The target is [ribosomal protein bS18]-alanine N-acetyltransferase from Clostridia.

Target sequence: MTIDDVDAVHAIEAATFPVPWSRESFEKEVTENKCARYLVLKEDGDCVAYAGLWLVLDEGHVTNIAVREDRRGLGYGERITRALIQLAADSGLSFLTLECRRSNARAQALYHKLGFRDVGFRKRYYENSEDALIMYLQPLPESHPENDPWLQTE

Starting minibinder sequence: REVAADFEITGNDDRAVLVIAFRGYRLIPGGLYRIVLYDADGRVIAEFVQEISGPDRVSYMLNRDEIRRVRAQIAAGALRVVVDDLN

All structures and binding outcomes here are computed predictions, and none has been measured.

## Round 1: positions 53, 54 and 67

The starting binder takes S53→I, G54→Y and I67→V. Computed binding goes up, and this variant becomes the parent for further swaps. Where serine only grazes the target's F95 and Y136, I53 rests against both rings. Y54 adds contact with target F95 and a hydrogen bond to D58, while position 67 has no steady contact either way. The two loop swaps probably supply the gain, though neither is tested alone.

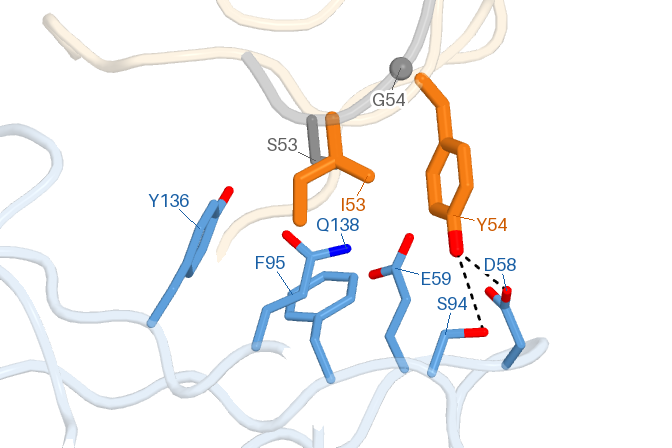
S53→I and G54→Y near target D58, F95 and Y136, with old side chains in gray, new ones in orange and target residues in blue. Throughout, dashed lines are the polar contacts of just the one model drawn; the description keeps to bonds found in a majority of the models.

## Round 2: positions 48, 51 and 54

F48→Y, E51→I and Y54→K together leave predicted binding about the same, so the parent stays. Either ring at 48 lies against target R122. I51 gives up the salt bridge to target R117 but keeps its backbone hydrogen bond to V119. K54 leaves target F95 and pairs with the acidic D58 and E59, while binder R57 loses its own bridge to E59. Gains and losses may cancel.

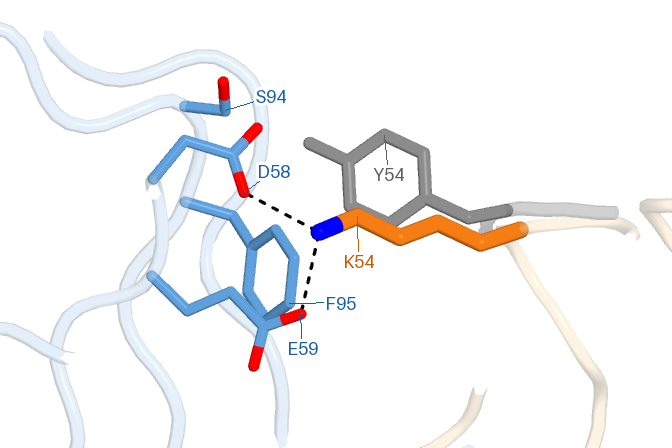
Y54→K beside target D58, E59, S94 and F95.

## Round 3: position 60

The single swap Y60→L is expected to help, and it is carried forward. Leucine settles against target R122, which tyrosine hardly meets. The closer fit could be the reason, but so could simply removing a bulky ring from this strand.

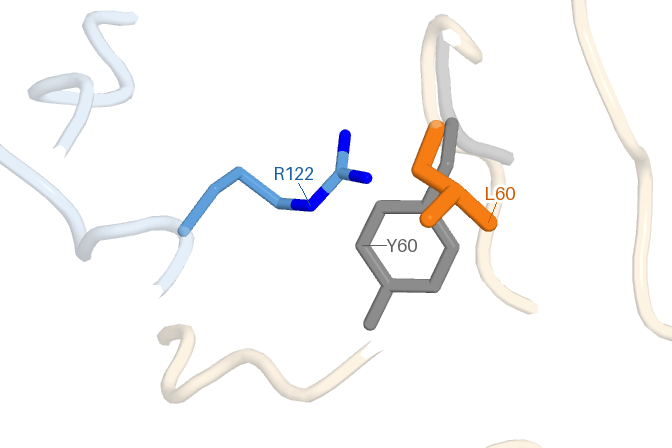
Y60→L next to target R122.

## Round 4: positions 51 and 60

With E51→Q and L60→A, computed binding holds about level, and neither swap is kept. Q51 loses the salt bridge to target R117, but its backbone still bonds to V119 and now also to Y136. A60 largely withdraws from target R122. Unless the swaps offset each other, leucine's advantage seems to lie more in replacing tyrosine than in its own contact.

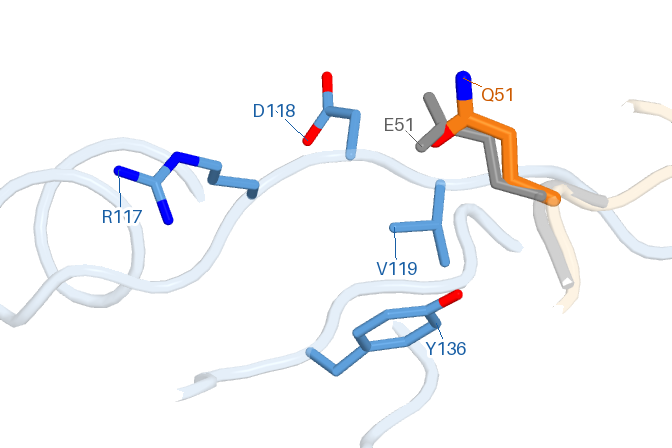
E51→Q with target R117, D118, V119 and Y136.

## Round 5: positions 47 and 60

Combining E47→I with L60→E has little predicted effect, and the parent is unchanged. I47 cannot form glutamate's salt bridge with target K123, yet it still lies against that lysine and keeps their backbone hydrogen bond. Strand pairing may matter more here than charge. E60 only brushes target R122 and I134, again suggesting that close contact at 60 is optional.

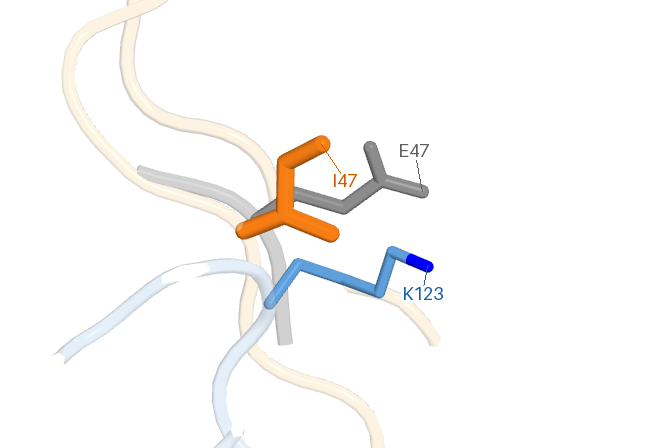
E47→I alongside target K123.

## Round 6: positions 48 and 66

A variant with F48→L and E66→R is about as likely to bind as the parent, by the model, and is set aside. Leucine preserves the contact with target R122. At 66, a salt bridge to that arginine turns into a close approach of like charges. New hydrogen bonds from R66 to the backbone of target R124 and Y125 may compensate.

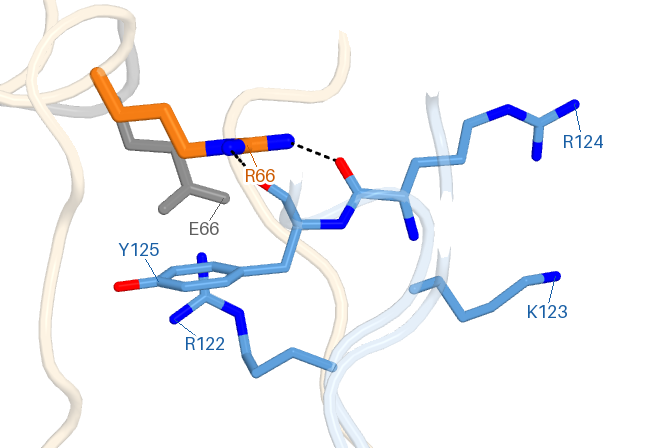
E66→R near target R122, K123, R124 and Y125.

## Round 7: positions 13 and 48

The swaps are D13→P and F48→A. Their predicted effect is positive, and both enter the parent. P13 just reaches target S25, and A48 has only faint contact with target F121 and R122. The backbone of binder E51 gains a hydrogen bond to target Y136, but binder N12, R15 and L60 lose contacts with target W54, E99 and R122, respectively.

These contacts do not readily explain the gain. A smaller residue at 48 may let the paired strands settle, or proline may stiffen its loop.

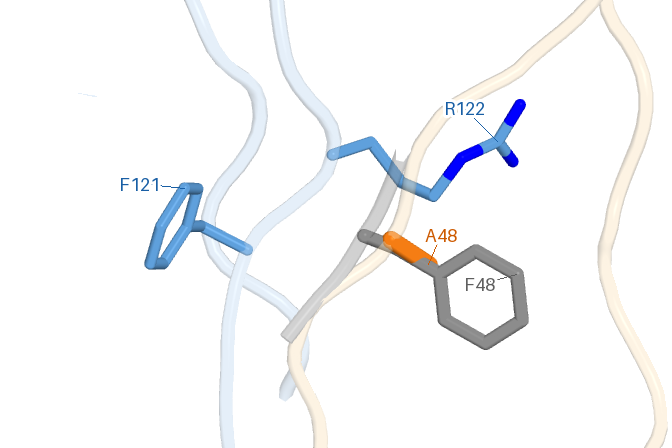
F48→A beside target F121 and R122.

## Round 8: positions 15, 51 and 61

After R15→V, E51→Q and M61→R, computed binding goes down, so the parent stands. Valine still touches target W21 and W54 but loses arginine's hydrogen bonds to N64 and the T63 backbone. R61 forms a salt bridge with target E99 and bonds to the backbone of V62 and T63, giving up methionine's contact with W54. Since Q51 is tolerated in round 4, positions 15 and 61 are the likelier causes.

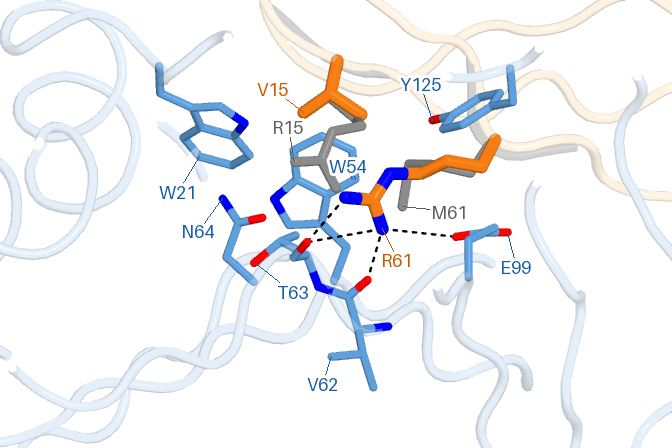
M61→R and R15→V among target W21, W54, T63, N64 and E99.

## Round 9: positions 48, 51 and 54

Together, A48→Y, E51→I and Y54→K are expected to hurt, and they are dropped. Y48 leans on target R122 and I134, and I51 loses its links to target R117 and Y136. K54 pairs with target D58 and E59, while binder R57 loses its hold on L57 and D58.

The same residues make little difference in round 2, where the parent already has a ring at 48. Here tyrosine replaces alanine, which suggests that small size at 48 is an advantage.

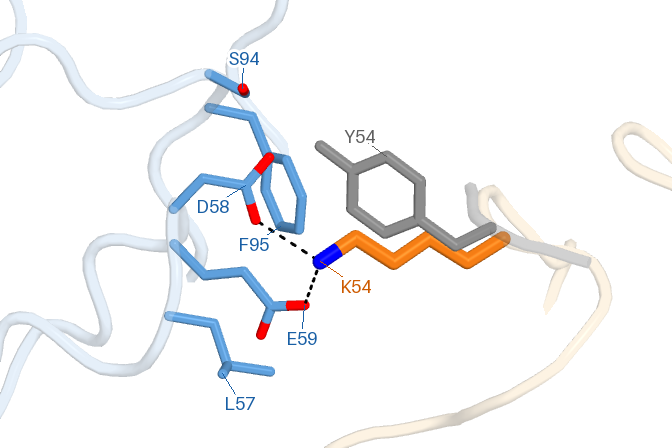
Y54→K near target L57, D58, E59 and F95.

## Round 10: position 14

On its own, D14→T leaves computed binding essentially unchanged and is not adopted. Threonine loses the hydrogen bonds to target S25 and the S22 backbone, and only skims W21. Binder R15 regains a salt bridge with target E99. Either that makes up the difference, or the aspartate's bonds contribute little.

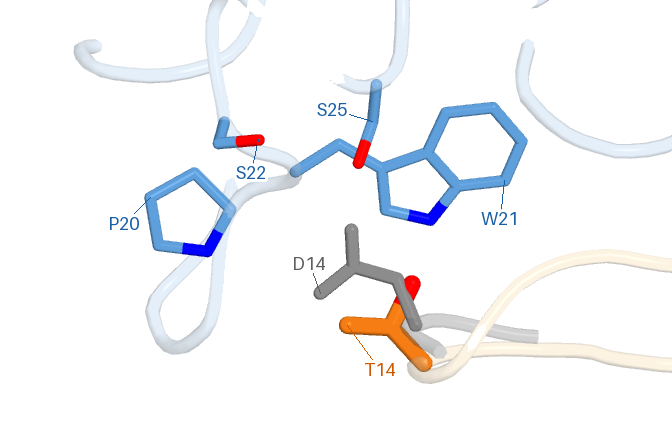
D14→T with target P20, W21, S22 and S25.

## Round 11: positions 48 and 51

A48→R with E51→A makes the design less likely to bind, by the model, and the parent is retained. R48 reaches target E99 for a salt bridge but also sits close to the positive R122. Binder M61 loses contact with target E99 and Y125, and A51 gives up the bridge to target R117. The result fits a cost for bulk at 48, although the shortened side chain at 51 may share the blame.

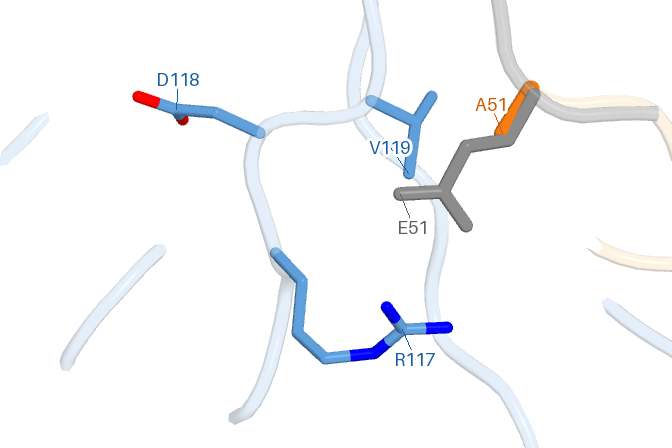
E51→A beside target R117, D118 and V119.

## Round 12: positions 17, 50 and 53

For V17→W, Q50→I and I53→K, the predicted effect is negative, and none is kept. W17 retains valine's contacts with target W54, V56 and H61 and adds a hydrogen bond to H61. I50 stays against target I134 but loses the hydrogen bond to Y136, as does the backbone of binder E51. K53 bonds to target Q138 while placing a charge beside the rings of F95 and Y136. Poorer matching around Y136 is a plausible cause, as is the bulk of tryptophan at 17.

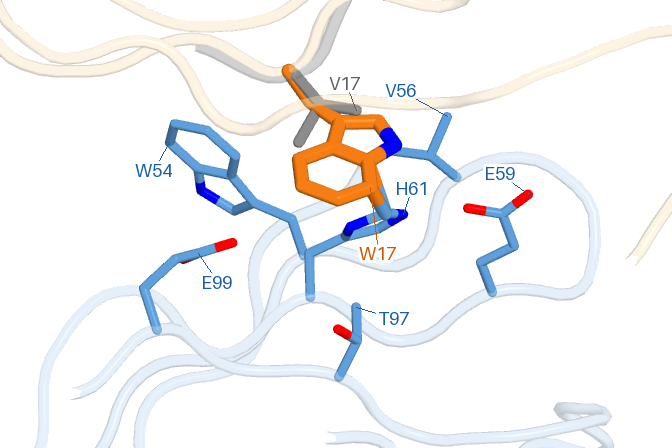
V17→W near target W54, V56 and H61.

## Round 13: positions 44 and 75

V44→E and A75→R make no appreciable difference to predicted binding, and the parent stays. Position 44 sits in a binder loop and 75 in its helix. Neither has steady contact with the target before or after, which probably explains the tolerance for new charges.

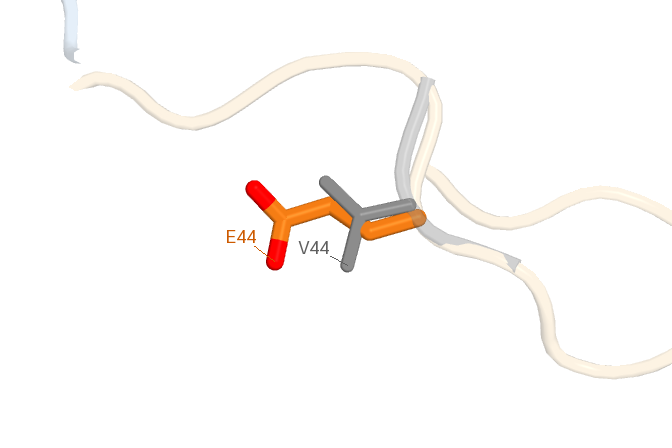
V44→E, with no target residue close enough to be drawn.

## Round 14: positions 15 and 61

With R15→L and M61→W, computed binding goes down sharply, and both swaps are discarded. Leucine keeps contact with target W21 and W54, but its side chain cannot hydrogen-bond to T63 or N64. W61 spreads across target W54, H61, V62, T63 and Y125 and bonds to E99, while losing the backbone bond to Y125. The wider contact may reflect crowding where flexible methionine fits, though this cannot be separated from the loss of arginine.

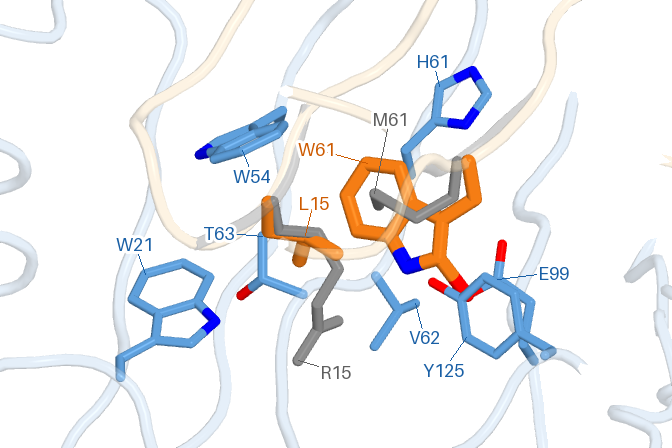
M61→W and R15→L among target W21, W54, H61, T63, E99 and Y125.

## Round 15: position 13

P13→Q is predicted to be roughly neutral, so the parent keeps proline. Glutamine makes only glancing contact with target S22, E24 and S25, much as proline does with S25. This argues against loop stiffening in round 7 and points toward A48, although removing the aspartate at 13 could also matter.

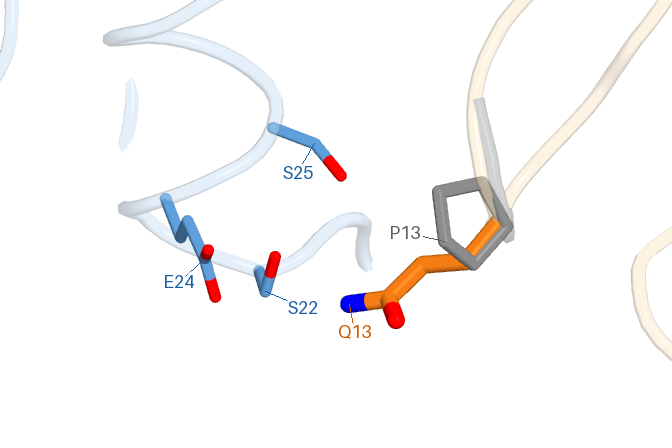
P13→Q next to target S22, E24 and S25.

## Round 16: positions 15, 51 and 54

The set R15→V, E51→L and Y54→L lowers computed binding and is not carried forward. V15 loses the hydrogen bonds to target T63 and N64, L51 the salt bridge to target R117, and L54 the hydrogen bond to target D58. Each swap puts a plain hydrocarbon opposite a polar partner, so all could contribute. Every variant lacking R15 is predicted to bind less well, but each also carries other swaps.

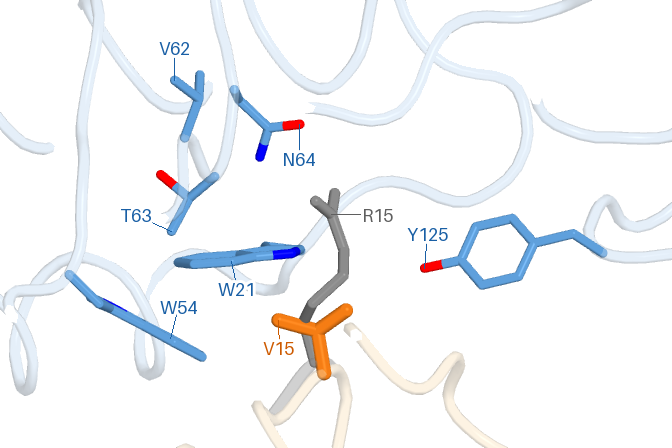
R15→V with target W21, W54, T63 and N64.

## What the predictions favor

The best design overall is the parent from round 7, carrying D13→P, F48→A, S53→I, G54→Y, Y60→L and I67→V. By the model it is far more likely to bind than the start, and its interface is predicted with confidence.

Final sequence: REVAADFEITGNPDRAVLVIAFRGYRLIPGGLYRIVLYDADGRVIAEAVQEIIYPDRVSLMLNRDEVRRVRAQIAAGALRVVVDDLN

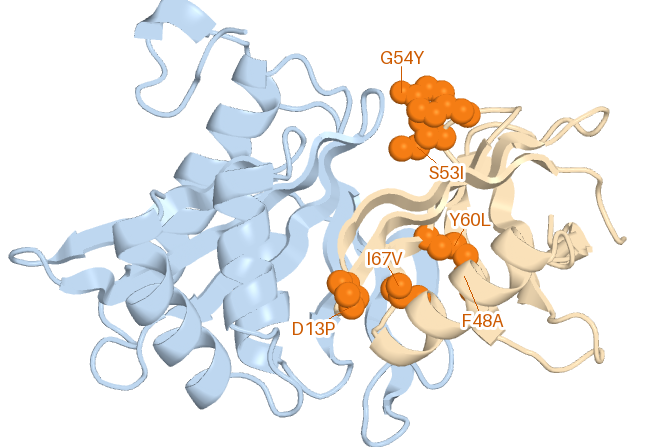
The whole final complex, with the target in pale blue, the binder in pale orange and side chains that differ from the start as orange spheres.

The predictions favor a binder strand whose backbone at 47, 49 and 51 pairs with target K123, F121 and V119. The pairing survives every swap tried at 47 and 51, and the charges there appear dispensable. Nearby, the preferred combination has a small residue at 48, glutamine at 50 to bond with target Y136, a hydrophobic side chain at 53 against target F95 and Y136, and tyrosine at 54 beside target D58.

Around target W54, the model favors arginine at binder position 15, long enough to lie along aromatic rings and still donate hydrogen bonds, with compact valine at 17 and flexible methionine at 61. Binder R57 and S59 meet the target's acidic D58–E59 patch, and binder N63 meets target Y125, though these positions are untested. Positions 13, 14, 44, 60, 66 and 75 show some latitude.

The swaps to avoid, mostly inferred from combinations, are those that put a nonpolar residue at 15, tryptophan or arginine at 61, bulk at 48 or tyrosine at 60, or that disturb the polar and hydrophobic contacts around target Y136.